The target is the preprotein translocase subunit SecB from Cesiribacter.

Target sequence: MEKKKVNLGLSIAGIVELGFYVNEEVSLPEGKEAGLNITLSVEPQLAEEMVRFTVEAGFNLPDEPARFLAGGKVRTDYKVENLKSLAVKQGEEERLELPDQIAITMLSIAISHLRALLARSVCGTRHSHLILPIVNPAELFQQVKAKATNE

Starting minibinder sequence: STFELTFEDLDGEEIKLIAKDDKIFIEYDGVRKELTLKENEKKTVPFESKKGARMTATVKRVNGKKIVIIIVVKYKNGNILIKIIFNRIPVN

Computed backbone of the complex, before any changes:
């Protein structure tokens, strides 16, 4: 596919808070590092030339992962002009292939939205020290592109 | 010295991560595969659900005791689910 030279207009159409929680009844023991679970959902909306990135993160007790400390969920809606030009059909499958730099930018921005809003949500609580770490977006994107060939 | 984490993909299919006795297992749609690693090693294994979703699971052992697990599920409709789990192997 040779559509990677198409200029894509990328903008943020929406930032939607889907929920935050802070459990002040539970404390992270001093010297312990919290467990962290990050979930990203990427949902292309080709008819609307939109891509929705939903990021959810939860901090939990390391020895009791079901006991949450704090977390949140934010959706970033991207408008991507010419998104349909990136859809490729192979047989009966349809694949969306974003240029690497655009995908990396979208991942970084979406995670940063959650990092900031979660920090605001825990400010002034016993969990105010819980900060989403820096995640290598280039490495993560390479994993998204990985083929299942290691068998 | 163990942990087990269960969650669902976007189709409601169960994904299990099991760390037990320095072994790591990942189970998806009834298929279990081992991902046991040496220090600073990275391993990726593929899965496919009965509904045609394709999953890869990557486990990376970093900084001695820490494990990063990255699960990517790609669906026929173009949806993608990414799960990143930061945990440590329980040790003395």
């Amino acid at each position: 596919m040779e559509k990677k030279k198409v200029n894509l207009g990328l903008s943020i159409a929406g930032i939607v808070e889907l929920g935050f929680y802070v459990n002040e009844e539970v404390s992270l023991p001093e010297g312990k590092e919290a467990g962290l679970n990050i979930t990203l959902s990427v949902e292309p909306q080709l008819a609307e030339e939109m891509v929705r990135f939903t990021v959810e993160a939860g901090f939990n007790l390391p020895d009791e992962p079901a006991r949450f400390l704090a977390g949140g969920k934010v959706r970033t809606d991207y408008k991507v002009e010419n998104l349909k030009s990136l859809a490729v059909k192979q047989g009966e499958e349809e694949r969306l292939e974003l240029p690497d730099q655009i995908a990396i930018t979208m991942l970084s921005i979406a995670i940063s939205h959650l990092r900031a809003l979660l920090a605001r949500s825990v400010c002034g609580t016993r969990h105010s020290h819980l900060i989403l770490p820096i995640v290598n977006p280039a490495e993560l994107f390479q994993q998204v592109k990985a083929k299942a060939t290691n068998e | 010295s163990t942990f087990e984490l269960t969650f669902e993909d976007l189709d409601g299919e169960e994904i299990k991560l099991i760390a037990k006795d320095d072994k790591i297992f990942i189970e998806y749609d009834g298929v279990r595969k081992e991902l046991t690693l040496k220090e600073n090693e990275k391993k990726t294994v593929p899965f496919e659900s009965k509904k045609g979703a394709r999953m890869t699971a990557t486990v990376k052992r970093v900084n001695g005791k820490k494990i990063v697990i990255i699960i990517v599920v790609k669906y026929k409709n173009g949806n993608i689910l990414i799960k990143i789990i930061f945990n440590r192997i329980p040790v003395n």

Every structure and every effect on binding described here is a computer prediction, not a measurement.

The first candidate combines T44K and R54E, which together are expected to leave binding as is. Binder residue 44, on strand 5, only grazes the target's C-terminal region as either threonine or lysine. On strand 6, Arg54 forms a salt bridge with target Glu93 but also lies near the like charge of target Arg95, and Glu54 makes no lasting contact. Losing an attraction and a repulsion together may roughly cancel out. The starting design remains the baseline.

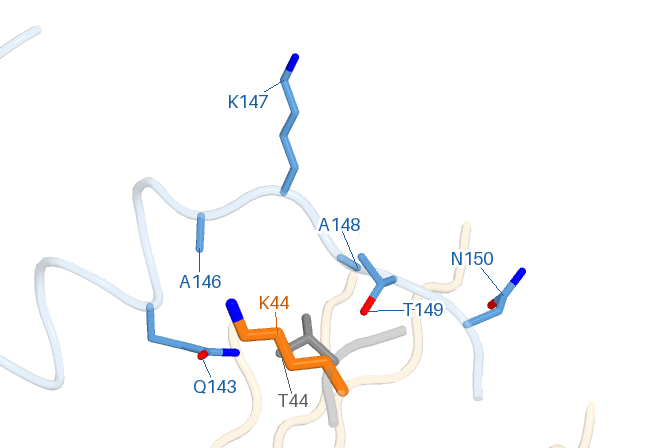
T44K, with the old side chain in gray, the new one in orange, and target Gln143 and Ala146 through Asn150 in blue. Here and below, any dashes link polar atoms that lie close in one sampled model; some don't hold up in repeat predictions, and the text doesn't count them.

Once T44H and T56L are in the sequence, predicted affinity is essentially unchanged. His44 gives up the threonine's faint contacts, while Leu56 on strand 6 settles against target Ala146 and Ala148, which Thr56 only brushes. Leucine suits these small nonpolar side chains, but the extra contact brings no evident net benefit, and neither mutation is kept.

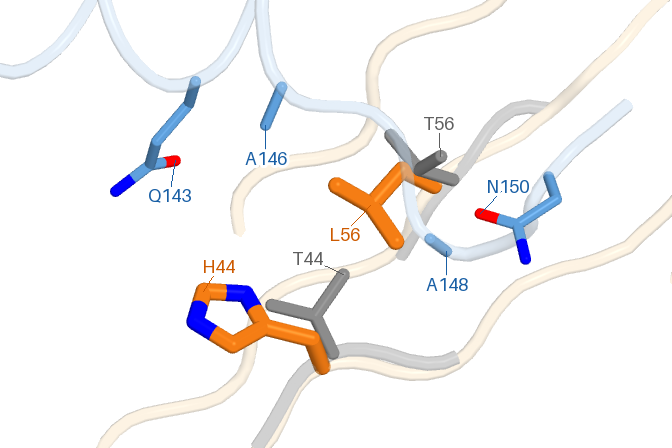
T56L and T44H beside target Gln143, Ala146, Ala148 and Asn150.

Next comes F86Y, and the computed outcome is an improvement in binding. Residue 86 belongs to binder strand 8, which pairs with a target strand through backbone hydrogen bonds. Both aromatic residues bond to the backbone of target Leu36 and rest against that residue. The change appears next door, where binder Asn87 gains hydrogen bonds to target Asn60 and the backbone of Pro62. The added hydroxyl has no clear partner, so its effect may be indirect. F86Y enters the baseline.

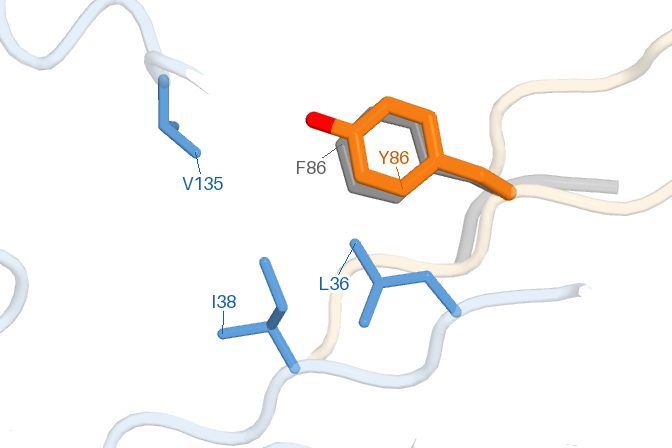
F86Y near target Leu36, Ile38 and Val135.

Given F3Y and L10F, predicted binding stays about level. On strand 1, Tyr3 loosens the contact that Phe3 has with target Pro65, while the larger Phe10, in a loop, lies more fully against target Ser41. Small gains and losses elsewhere seem to offset one another too, and the baseline stands.

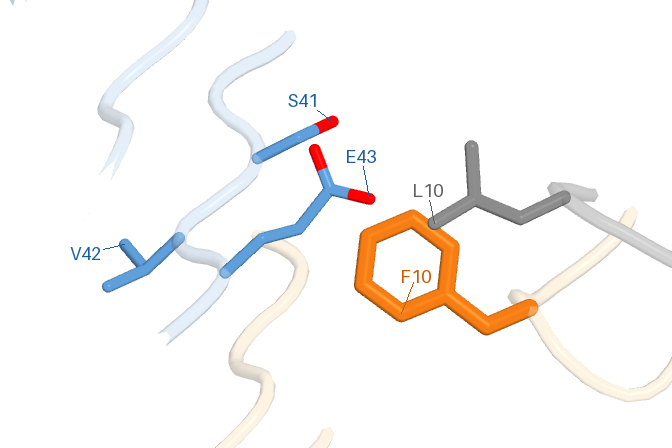
L10F alongside target Ser41, Val42 and Glu43.

The modelled grip of the T58V, Y86L variant loosens sharply. Thr58, on strand 6, hydrogen-bonds to target Gln143; valine has a similar shape and still touches it, but has no hydroxyl to bond with. Leu86 preserves the contacts with target Leu36, although binder Asn87 loses its bonds to target Asn60 and Pro62. This candidate cannot apportion the blame, and both mutations are dropped.

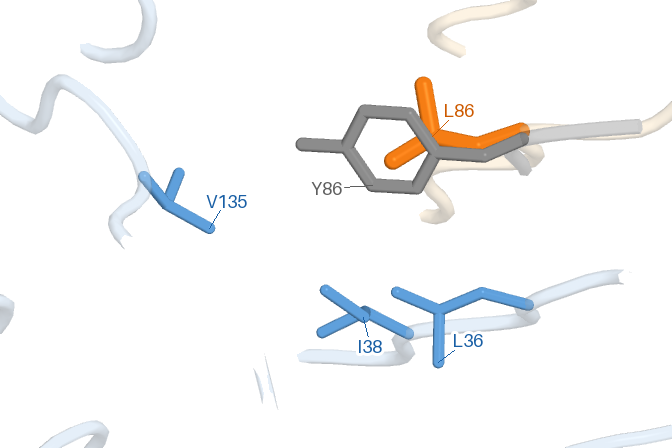
Y86L with target Leu36, Ile38 and Val135.

K83L with I84P is expected to weaken binding severely. In the baseline's strand 8, Lys83 hydrogen-bonds to target Asn37 and Thr39, while Ile84 pairs with the backbone of target Ile38 and touches Leu140. The variant cannot be placed reliably, so its contacts are unknown. Proline lacks the amide hydrogen used in strand pairing, which makes it a likely culprit, but leucine also removes a polar side chain. Neither is kept.

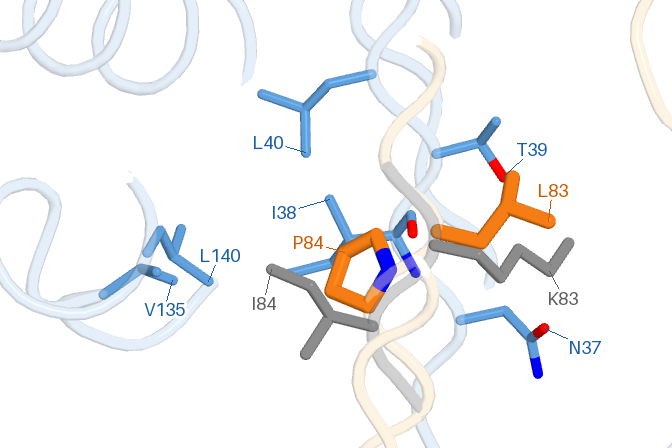
I84P and K83L laid onto the baseline's pose, with target Asn37 through Leu40, Val135 and Leu140.

With P46Y and I80Q in place, affinity is predicted to be about the same. Tyr46, on strand 5, loses the proline's contact with target Ala148. Gln80 keeps both the backbone pairing and the contact that Ile80 makes with target Val42. This end of strand 8 apparently tolerates a polar side chain, perhaps because the backbone does much of the work. The baseline is unchanged.

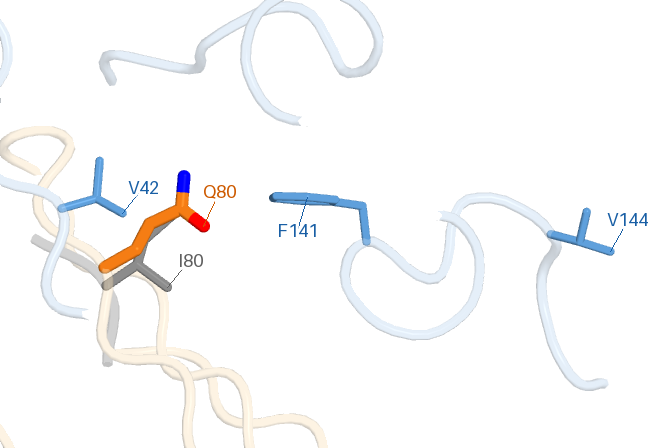
I80Q near target Val42, Phe141 and Val144.

The binder now receives V45Q and G78V, and the predicted result is a steep decline. Val45 on strand 5 only skims target Ala148 and Thr149, as Gly78 at the start of strand 8 does Val42 and Pro44. No dependable arrangement emerges for the variant, and such light contacts do not explain the loss. Either mutation might disturb the binder's own fold, and both are discarded.

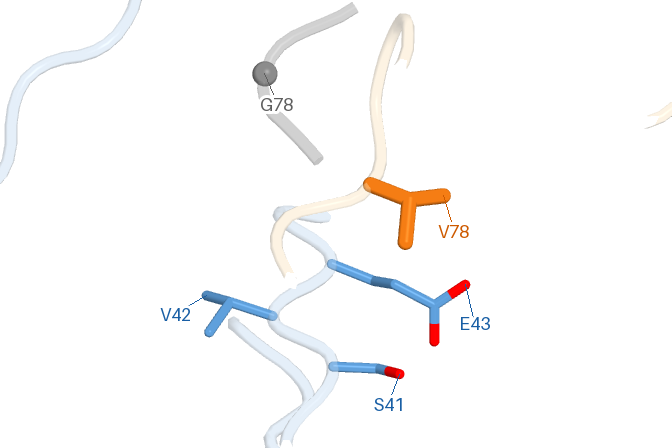
G78V laid onto the baseline's pose, beside target Ser41, Val42 and Glu43.

With F3M and L5Q, both on strand 1, computed binding rises. Met3 retains the phenylalanine's contact with target Pro65. Where Leu5 hardly reaches target Asn37, Gln5 hydrogen-bonds to it and also leans on Pro65. An amide is a natural partner for asparagine and plausibly helps, even as binder Lys83 loses its own bond to Asn37. The mutations are not tested separately, and both join the baseline.

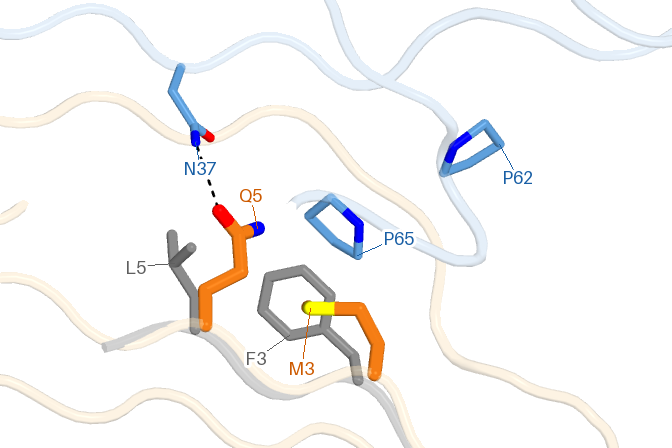
L5Q and F3M with target Asn37, Pro62 and Pro65.

The I84K variant's predicted hold on the target is much looser. Lys84 maintains the backbone pairing with target Ile38, but exchanges the isoleucine's contact with Leu140 for a salt bridge to Glu139. Binder Thr56 and Ile70 also lose hydrogen bonds to target Gln143. A new salt bridge is seemingly poor compensation for putting a charge among nonpolar side chains. Ile84 stays.

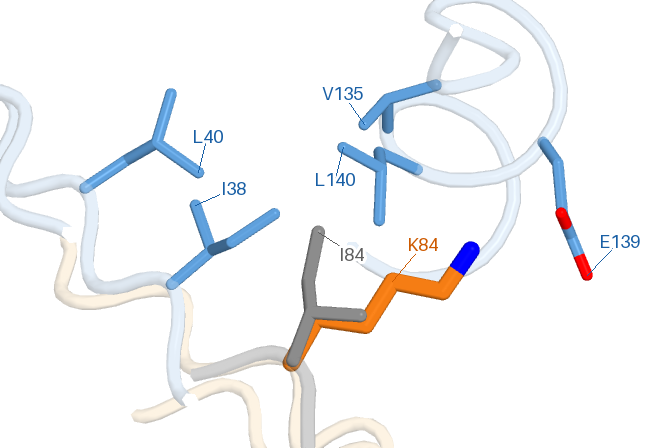
I84K among target Ile38, Leu40, Val135, Glu139 and Leu140.

M55L is expected to make little difference to binding. Neither methionine nor leucine at this strand 6 position engages the target steadily, so an exchange of similar hydrophobic residues presumably has little to act on. The baseline keeps Met55.

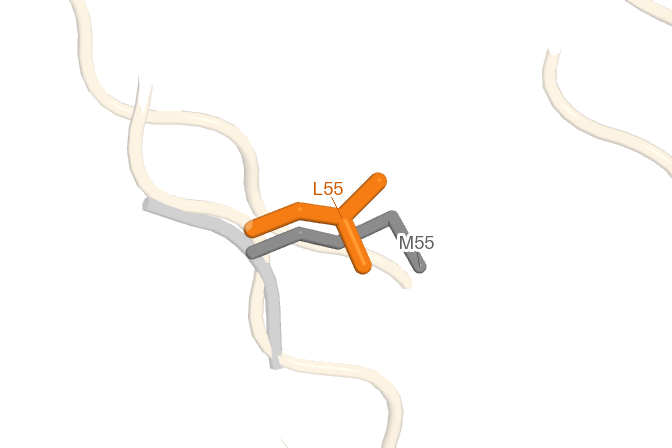
M55L, with no target residue close enough to be drawn.

Once I82L is introduced, predicted affinity is lower. From strand 8, Ile82 pairs with the backbone of target Leu40 and touches both Leu40 and the helix residue Val144. Leucine keeps the Leu40 interactions but loses Val144, and the bonds from binder Thr56 and Ile70 to target Gln143 disappear. The two side chains are isomers, so branching seems to matter here as well as hydrophobicity. Ile82 is retained.

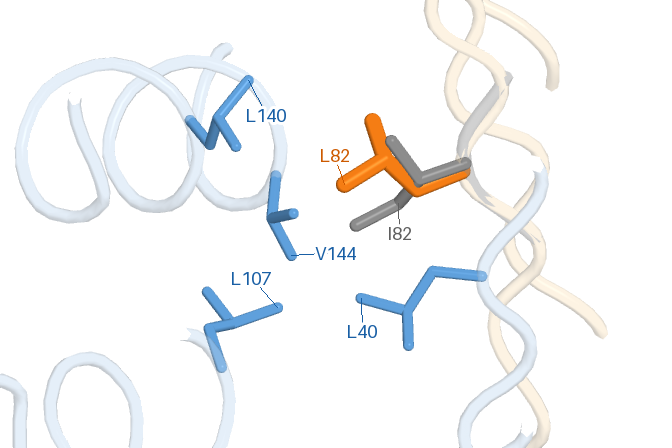
I82L with target Leu40, Leu107, Leu140 and Val144.

T58V is now made alone, and the computed outcome is a large decline in binding. Valine touches target Gln143 but cannot reproduce the threonine's hydrogen bond. The binder shifts on the target, and its Met3 and Gln5 lose their contacts with target Pro65 and Asn37. Since only a hydroxyl is exchanged for a methyl, that bond probably helps fix the whole binder in position. The mutation could by itself account for the earlier loss alongside Y86L, and it is not kept.

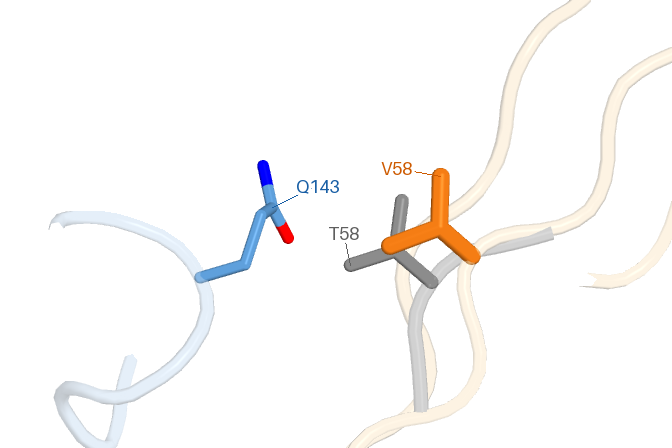
T58V and target Gln143, with the old binder laid onto the new pose.

Given Q5K and I84L, modelled binding drops. Lys5 gives up the glutamine's hydrogen bond to target Asn37 and its contact with Pro65, which binder Met3 also leaves. Leu84 preserves the strand pairing and the contact with target Leu140, and adds side-chain contact with Ile38. The contacts point toward residue 5, though a cost from Leu84 cannot be excluded. The baseline holds.

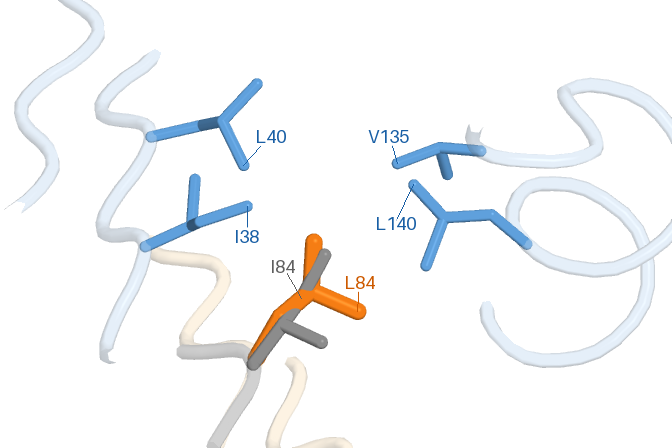
I84L near target Ile38, Leu40, Val135 and Leu140.

The grip of the K76R, G78D variant is predicted to tighten. In the loop before strand 8, Lys76 merely rests against target Glu93, whereas Arg76 forms a salt bridge with it. Asp78 replaces a glycine that scarcely meets the target, forming a salt bridge with Arg95 and a hydrogen bond to the backbone of Leu96. Farther off, binder Asn87 gains bonds to target Asp63. Matching the neighboring opposite charges on the target is a plausible cause, with the credit going to the pair. Both are carried into the baseline.

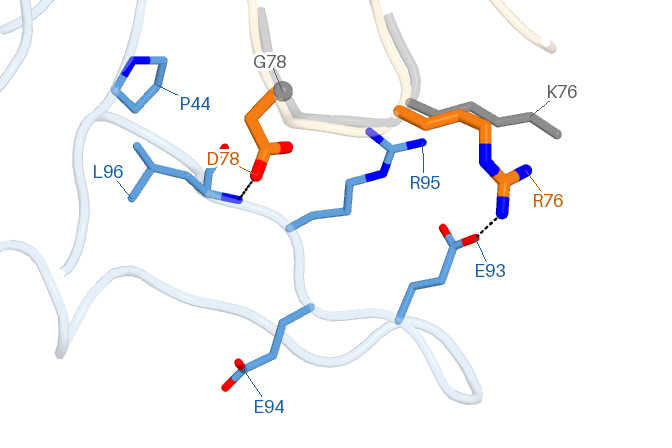
G78D and K76R with target Pro44 and Glu93 through Leu96.

T58V together with R76L is expected to weaken binding greatly. Val58 again lacks the hydrogen bond to target Gln143, uncharged Leu76 loses the salt bridge to Glu93, and the binder adopts a different placement. Because T58V is already so damaging alone, this says little about residue 76. Neither is adopted.

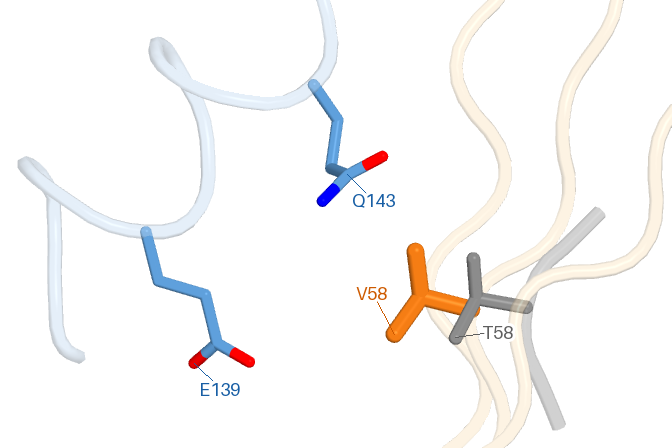
T58V beside target Glu139 and Gln143.

With R76Y and I85N in the sequence, computed affinity is far lower. Tyrosine cannot supply the arginine's charge to target Glu93, and asparagine, a weaker strand former, replaces the Ile85 that lies against target Asn37. Either could matter, but the variant's placement is too uncertain for its contacts to be read. The baseline stays.

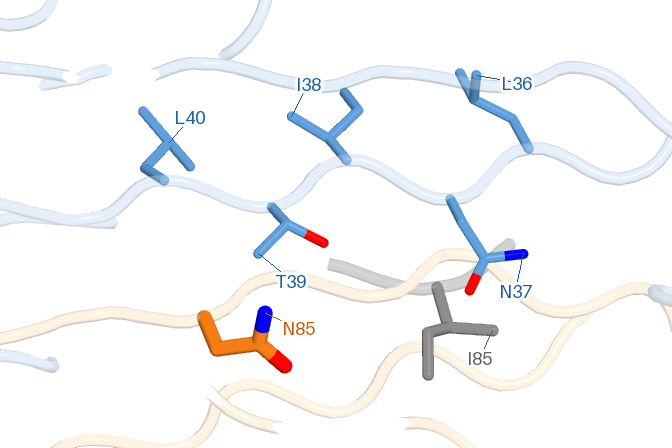
I85N laid onto the baseline's pose, along target Leu36 through Leu40.

K33I and R88E are made together, and the prediction is a major decline in binding. Residue 33, on binder strand 4, has no persistent target contact before or after. Arg88, in the loop following strand 8, forms salt bridges with target Glu33 and Asp63. Glutamate would repel these acids; in the model the binder shifts, and Glu88 pairs with the backbone of target Leu36 instead. Charge reversal is the likelier cause, although it is not isolated. Both mutations are dropped.

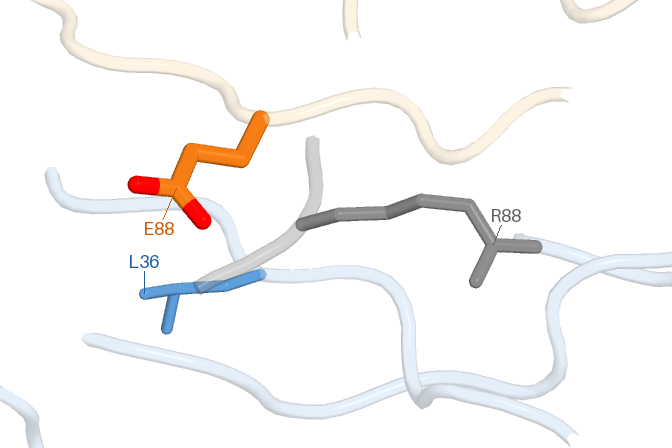
R88E and target Leu36, with the old binder laid onto the new pose.

The best design overall carries F3M, L5Q, K76R, G78D and F86Y. It is predicted to bind far better than the starting design, with a confidently modelled interface.

Final sequence: STMEQTFEDLDGEEIKLIAKDDKIFIEYDGVRKELTLKENEKKTVPFESKKGARMTATVKRVNGKKIVIIIVVKYRNDNILIKIIYNRIPVN

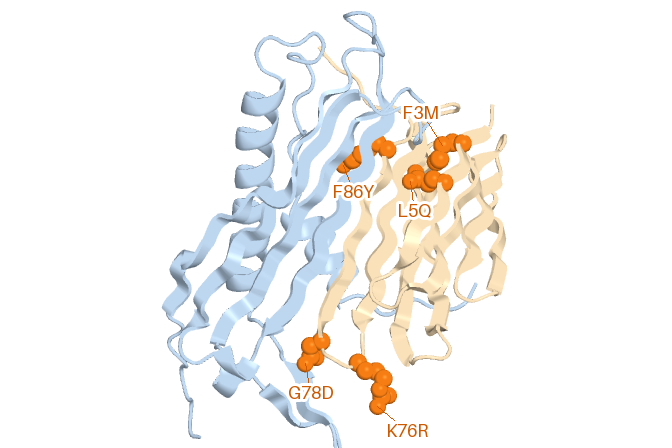
The final complex, with the target in pale blue, the binder in pale orange and the side chains that differ from the start as orange spheres.

For this target, the predictions favor an unbroken strand in which binder residues 80, 82, 84 and 86 pair with target Val42, Leu40, Ile38 and Leu36. Isoleucine is preferred at 82, where it reaches target Val144, a nonpolar side chain at 84 against target Leu140, and tyrosine over phenylalanine at 86. Beside this strand, the binder's Thr58 should keep its hydroxyl for target Gln143.

Around that core, the predictions favor complementary polar groups, though the evidence comes from paired mutations: binder Gln5, accompanied by Met3, for target Asn37; Arg76 and Asp78 for target Glu93 and Arg95; and Arg88 for target Glu33 and Asp63. Changes at binder positions 44, 46, 54, 55 and 56 offer little in the forms tried. The clearest things to avoid are valine at 58, lysine at 84 and leucine at 82, and probably also proline within the pairing strand and a negative charge at 88.